Side-chain swaps in a minibinder against an unannotated Mycobacteriales protein

The target is an unannotated protein from Mycobacteriales, possibly a single domain of it.

Target sequence: MPLSIHFGSGGAPAVAPGAPFTAAISLYGLNSQMAMIDLVNTRLFEKFPNLKFALSEGGIGWMPYMLERADYTWDRHRYYTGMDTAKKPSEIFKDHIFGCFIYDDAGIRNIDLIGEDNVMFESDYPHSDSNWPHTRKMLAESLAGVSDEVARKVAEGNARKLYNFPRS

Starting minibinder: GKSFLIVLSPGRPEGVDWDDEDARAAYFLAQARRVAPELLEDLDDEELDEFAQFLARIAKYEGNITIFPRN

Predicted starting complex, target first:
Amino acid sequence: MPLSIHFGSGGAPAVAPGAPFTAAISLYGLNSQMAMIDLVNTRLFEKFPNLKFALSEGGIGWMPYMLERADYTWDRHRYYTGMDTAKKPSEIFKDHIFGCFIYDDAGIRNIDLIGEDNVMFESDYPHSDSNWPHTRKMLAESLAGVSDEVARKVAEGNARKLYNFPRS
Amino acid sequence: GKSFLIVLSPGRPEGVDWDDEDARAAYFLAQARRVAPELLEDLDDEELDEFAQFLARIAKYEGNITIFPRN
Repeated sequence: MPLSIHFGSGGAPAVAPGAPFTAAISLYGLNSQMAMIDLVNTRLFEKFPNLKFALSEGGIGWMPYMLERADYTWDRHRYYTGMDTAKKPSEIFKDHIFGCFIYDDAGIRNIDLIGEDNVMFESDYPHSDSNWPHTRKMLAESLAGVSDEVARKVAEGNARKLYNFPRS
Repeated sequence: GKSFLIVLSPGRPEGVDWDDEDARAAYFLAQARRVAPELLEDLDDEELDEFAQFLARIAKYEGNITIFPRN
């Protein structure tokens, strides 16, 4: 059986010695969370206003909390940390950053706090995914509570638009 | 202005000293020059260094950076 475990550049997340693989896999998205915080606490996009970042394999359910924390921190500390910027972190996120998920019911239920244009389902291509019908069923169940337009965007439209963005 | 997408994903490139931030910066700058030179064409030397160092920093968390020019 091909088992592919992908960790961020910081290596596998720390888990207790002897912990099963499910502990490490559950923490797979931590590196994406740290990257997102760096991306929303930068002046980079002032020089690259059309640059976009996608956080592959990172999940989305953590974003409402982290964006709220980022905005709160920015509001309190912006004037002496080099971040006295016109846009707060959540606004930088909305314009530049996209979350990806395979299964993330928590994120879908809170999609208004993330942004329906900023999230996309990520099928596990080109991996041999023998669970493809199961994955589609899980996605459909998570999307049952959102409008058809939001479901279409999240399942397909946002990724299609992002990877095929026309010239400005 | 041109639009570019950078996809951050798990993993590490082979042959890069991942503990060396300058090595990461050089690697990702070389990647950008190869696949999306137009992203860099309006940058002076200071801006280019700043961009490369930023990519090296966030790549500490997400080691694979794929750059897509979005013509």

All structures and binding effects here come from computation, and none has been measured in an experiment.

Mutant 1. G11T+E47R reduces predicted binding relative to the parent sequence, the best design so far, which here is the starting one. Binder loop residue G11 forms a backbone hydrogen bond with target F7, whereas threonine only grazes target G8. In the third helix, E47 forms a salt bridge with target K47, and arginine puts a positive charge beside that lysine. Either swap could be responsible, and neither is kept.

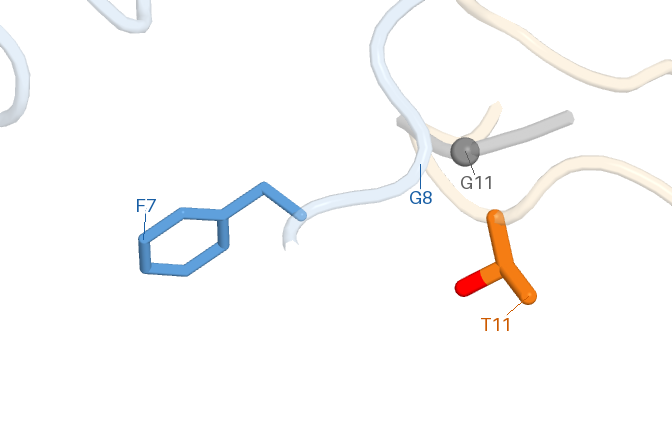
G11T near target F7 and G8, with the old side chain in gray, the new one in orange and target residues in blue. In every panel, a dashed line is a polar contact in that particular model; some don't hold up in repeat predictions, and the text doesn't count them.

Mutant 2. E21L+E50A leaves predicted binding essentially unchanged. Position 21, in the binder's first helix, makes no lasting contact as either residue. E50, in the third helix, only brushes target K47, and alanine gives up that touch. Neither glutamate seems to contribute much here, and the parent sequence stays.

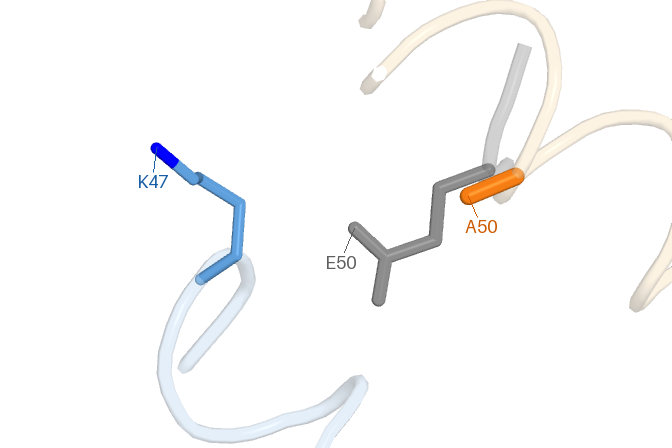
E50A beside target K47.

Mutant 3. G1V+L5Q underperforms in silico and is dropped. Valine at the binder's tip loses only a faint contact with target N50. L5, on the first strand, lies against target K52, F53, L162 and Y163; glutamine keeps only L162 and Y163, and the binder repositions. A polar amide probably suits this largely hydrophobic patch less well than leucine, though the swaps are not tested apart.

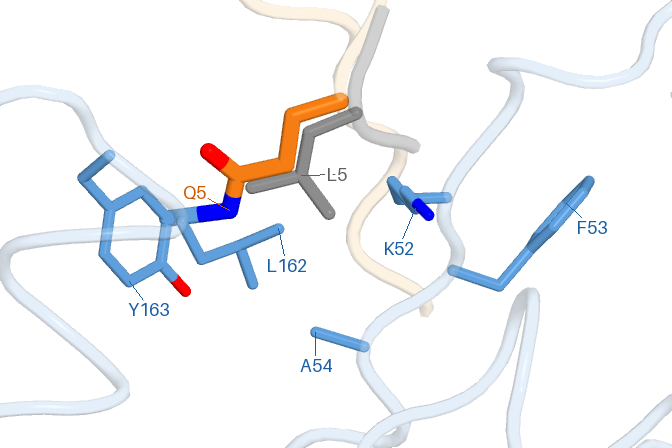
L5Q with target K52, F53, A54, L162 and Y163.

Mutant 4. With E47A+E62V, the modelled interface improves. Alanine removes the salt bridge to target K47. Valine, in the binder's third helix, stays against target N31 but gives up the glutamate's hydrogen bonds to target S32, while binder Y61 gains contact with target D38. Lost polar bonds do not readily explain a gain, although valine may avoid the cost of partly burying a charge. Both swaps enter the parent sequence.

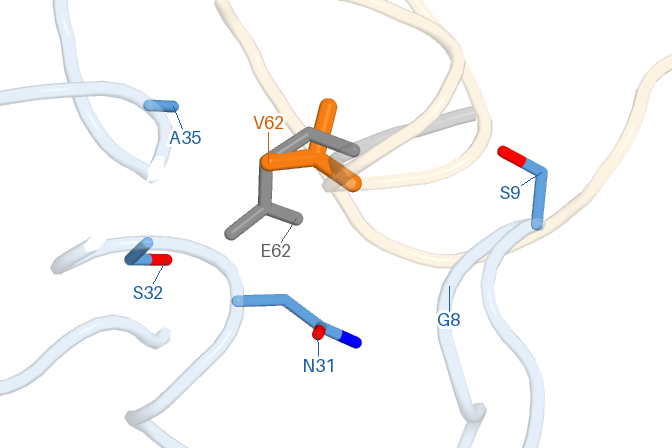
E62V with target G8, S9, N31, S32 and A35.

Mutant 5. F4E+L8H is predicted to be severely damaging. Both positions lie on the binder's first strand, where F4 makes a backbone hydrogen bond to target K52, and L8 bonds likewise to target A54 and S56 while resting on F53 and L55. The mutant loses all of this and sits differently, with H8 against target Y125. The more polar side chains probably undermine the strand pairing, and both are discarded.

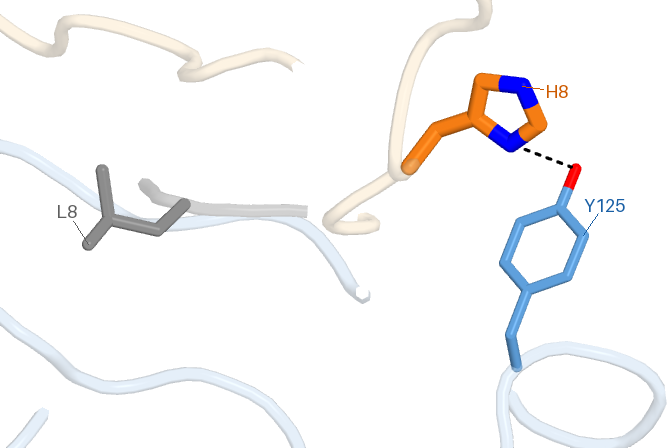
L8H near target Y125, with the old binder overlaid on the new pose.

Mutant 6. W18F+Y61L is predicted to be tolerated, with no clear gain. Binder loop residue W18 hydrogen-bonds to target S9, which phenylalanine only skims. In the third helix, L61 retains the tyrosine's backbone bond to target N31 and its contact with A35 and D38, but loses M34 and the hydrogen bond to D38. New contacts between binder K60 and target S9 may compensate. The parent sequence is retained.

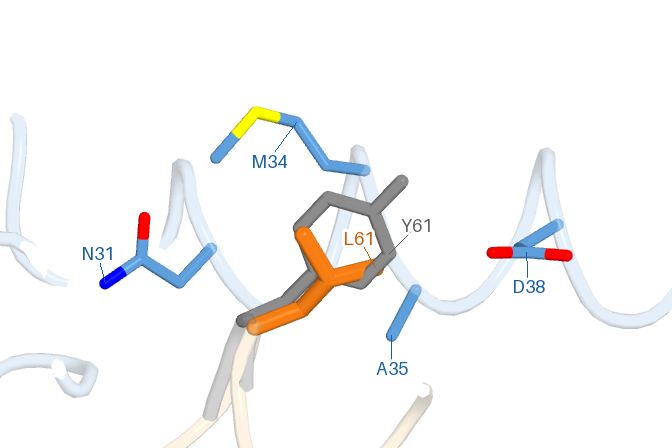
Y61L with target N31, M34, A35 and D38.

Mutant 7. L39I+F54W is much less likely to bind, by the model, and is set aside. Binder position 39, in the second helix, has no stable contact before or after. F54, in the third, nestles among target L39, T42, L44 and F53. Tryptophan reaches the same residues and hydrogen-bonds to T42, but binder L55 loses target F53. These contacts hardly explain so large a drop; the bigger ring or the β-branched isoleucine may disturb how the helices fit.

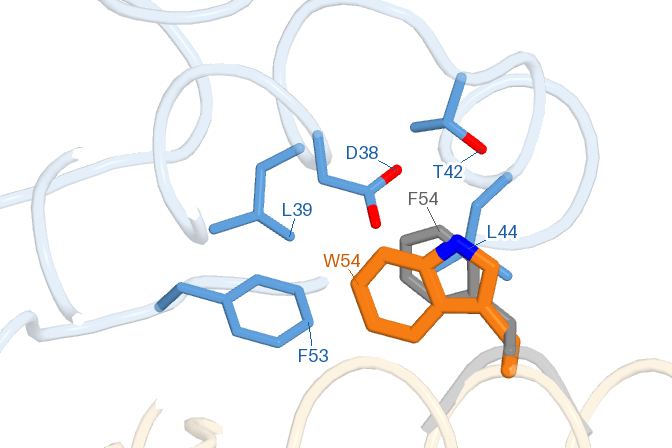
F54W with target D38, L39, T42, L44 and F53.

Mutant 8. P10D+A47E outperforms the parent sequence in silico. In the loop after the binder's first strand, P10 leans on target E57. Aspartate instead hydrogen-bonds to target Y28, which may outweigh having its negative charge near E57. The restored E47 just reaches target F48, where alanine made no contact, and does not recover its salt bridge. Both swaps are carried forward, with the credit undivided.

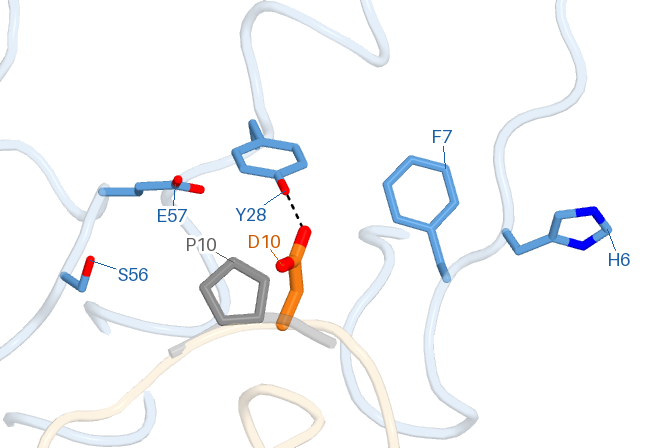
P10D with target H6, F7, Y28, S56 and E57.

Mutant 9. The modelled interface deteriorates sharply with G11E+P69E. Neither binder position, 11 in the loop or 69 in the second strand, holds a contact before or after, so direct interactions do not explain the result. Glycine and proline both shape the backbone, and an effect on the binder's own conformation is possible. Neither swap is adopted.

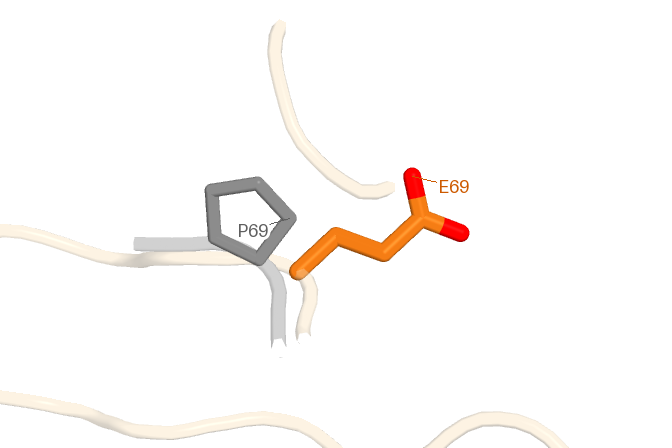
P69E, with no target residue near enough to be drawn.

Mutant 10. Predicted binding is about the same with G11E+F54I, so the parent sequence stands. Binder E11 again stays clear of the target. The smaller I54 keeps target L44 but loses L39, T42 and F53, perhaps offset by a renewed salt bridge from binder E47 to target K47. Since G11E can be accommodated here, P69E becomes the stronger suspect in mutant 9.

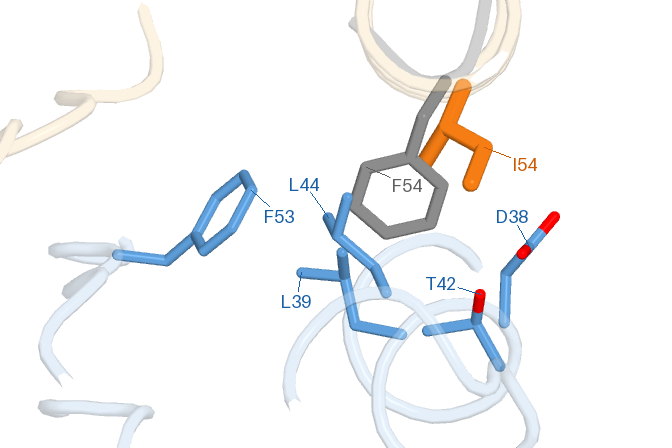
F54I with target D38, L39, T42, L44 and F53.

Mutant 11. F54I+I58L is predicted to be damaging and is not kept. Binder I54 again reaches only target L44. One helical turn along, I58 rests on target D38 and L39, and leucine extends this to A35 and F53. Binder E50 meanwhile loses target L44 and K47. Comparison with mutant 10 casts suspicion on I58L, and shows that touching more residues need not mean a better fit.

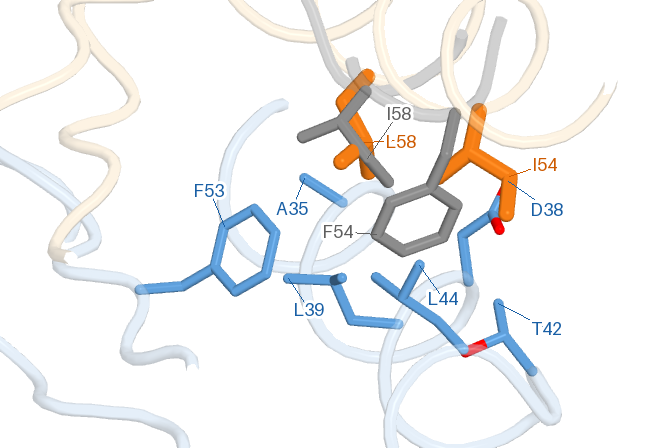
I58L and F54I with target A35, D38, L39, T42, L44 and F53.

Mutant 12. L43A+I58L strongly reduces predicted binding. Binder L43, in the loop before the third helix, lies against target F48. Alanine still touches that ring but offers much less hydrophobic surface. L58 again spreads to target A35 and F53, and binder S3 loses its hold on target N50. Thinner cover of F48 plausibly adds to any cost of L58, and the parent sequence remains.

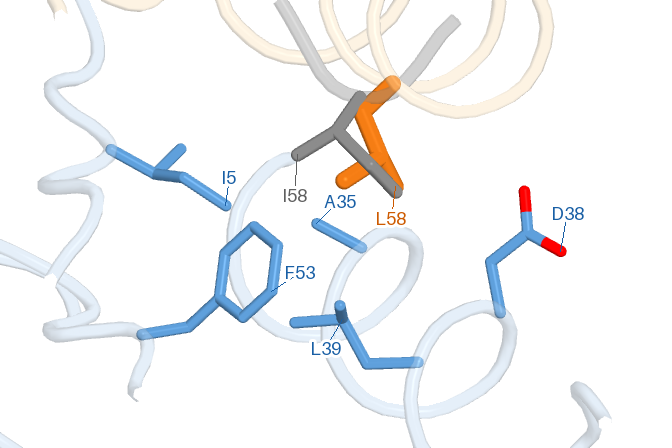
I58L with target I5, A35, D38, L39 and F53.

Mutant 13. L43A+P69E falls far below the parent sequence in silico. Binder A43 still meets target F48, and E69 makes a glancing contact with target F165 that proline lacked. Next door, binder R70 loses contact with target K52. Each swap has now appeared in another large predicted loss, so both are suspect, though neither is isolated. Both are rejected.

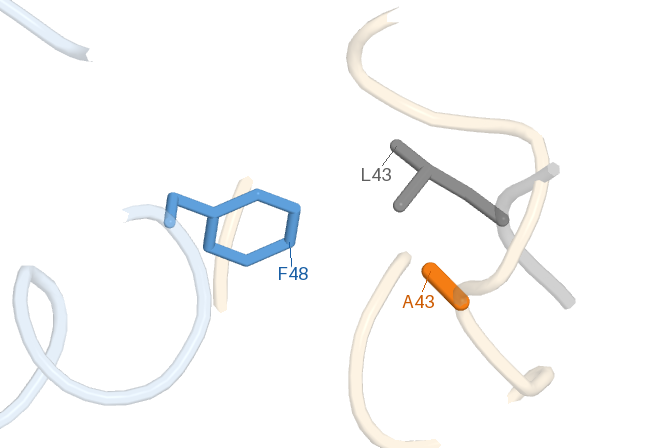
L43A beside target F48.

Mutant 14. D44S+I58L is less likely to bind, by the model, and is left behind. Binder loop position 44 is out of contact as either residue. L58 keeps target D38 and L39 and adds F53, with no contacts changing elsewhere. Leucine has now accompanied a decline with three different partners, suggesting that isoleucine's shape fits better here, although the contacts do not show why.

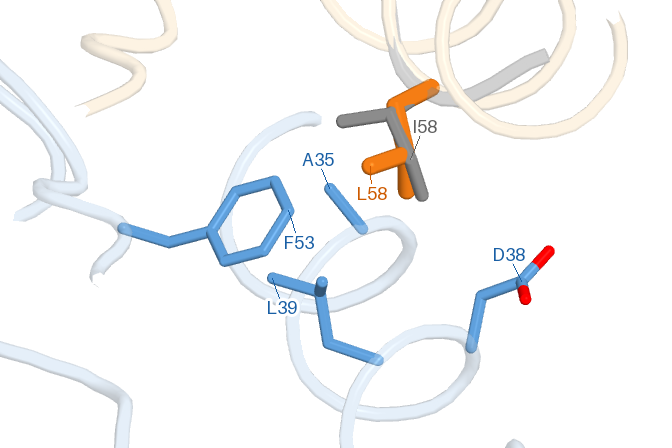
I58L with target A35, D38, L39 and F53.

Mutant 15. Predicted binding is reduced by F68P+R70G, both in the binder's second strand. Position 68 does not engage the target in either form, but proline removes a backbone hydrogen-bond donor and may distort the strand. R70 lies along target K52 and hydrogen-bonds to the backbone of target K161 and L162, all of which glycine forfeits. The parent sequence keeps F68 and R70.

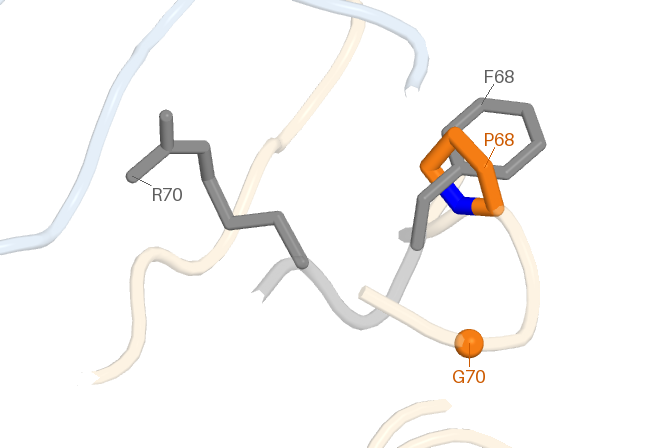
R70G and F68P, with the old binder overlaid on the new pose and no target residue near enough to be drawn.

Mutant 16. L5A+V62E underperforms by a wide margin in silico and is discarded. Binder A5 keeps target L162 but loses K52 and Y163, and the binder settles into a different position. E62 regains its hydrogen bonds to target S32, yet these do not rescue the design. As in mutant 3, replacing L5 coincides with displacement, suggesting that the leucine anchors the strand, though restoring the charge at 62 may also cost something.

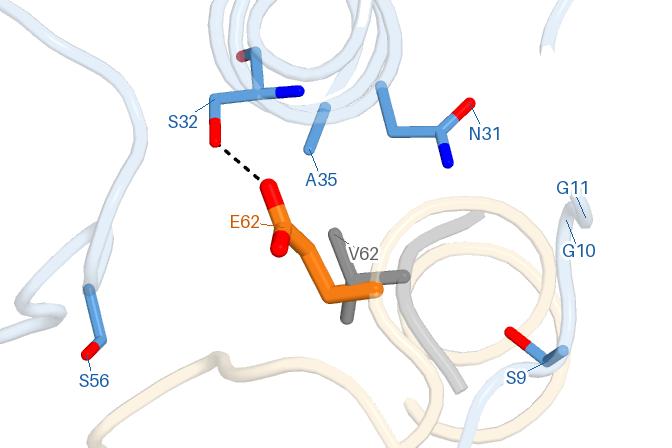
V62E with target S9, G10, G11, N31, S32, A35 and S56.

The best design overall is mutant 8, which differs from the start by P10D+E62V, since position 47 has returned to glutamate. Its predicted binding is greatly improved over the start, and its interface is modelled with confidence.

Final minibinder: GKSFLIVLSDGRPEGVDWDDEDARAAYFLAQARRVAPELLEDLDDEELDEFAQFLARIAKYVGNITIFPRN

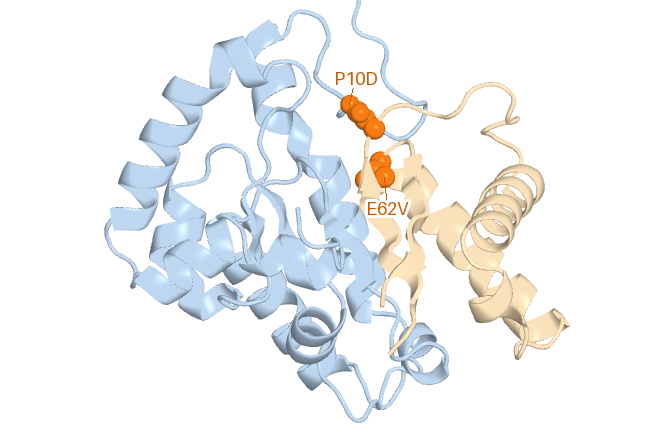
The final complex, with the target in pale blue, the binder in pale orange and the side chains that differ from the start as orange spheres.

For this target, the predictions favor a binder strand that pairs with the backbone of target K52, A54 and S56 through F4, I6 and L8. Its side chains are best kept hydrophobic, with L5 against target L162 and Y163, and I6 and L8 against target F53. Polar swaps along this strand, or a small residue at 5, accompany weaker predicted binding.

Alongside the strand, the predictions favor well-fitted hydrophobic residues: binder L43 and F51 on target F48, F54 among target L39, T42, L44 and F53, and I58 on target D38 and L39. Isoleucine can be tolerated at 54, as can leucine at 61. Around the edges, the preferred combination has binder D10 bonding to target Y28 and an uncharged V62 beside target N31. It also retains binder R57 paired with target D38, and R70 reaching the backbone of target K161 and L162.

The models argue against alanine at binder position 43, tryptophan at 54, leucine at 58, a positive charge facing target K47, and disruption of the second strand at 68 to 70. Because every swap is tested with a partner, these preferences remain inferences, firmest where they recur across mutants.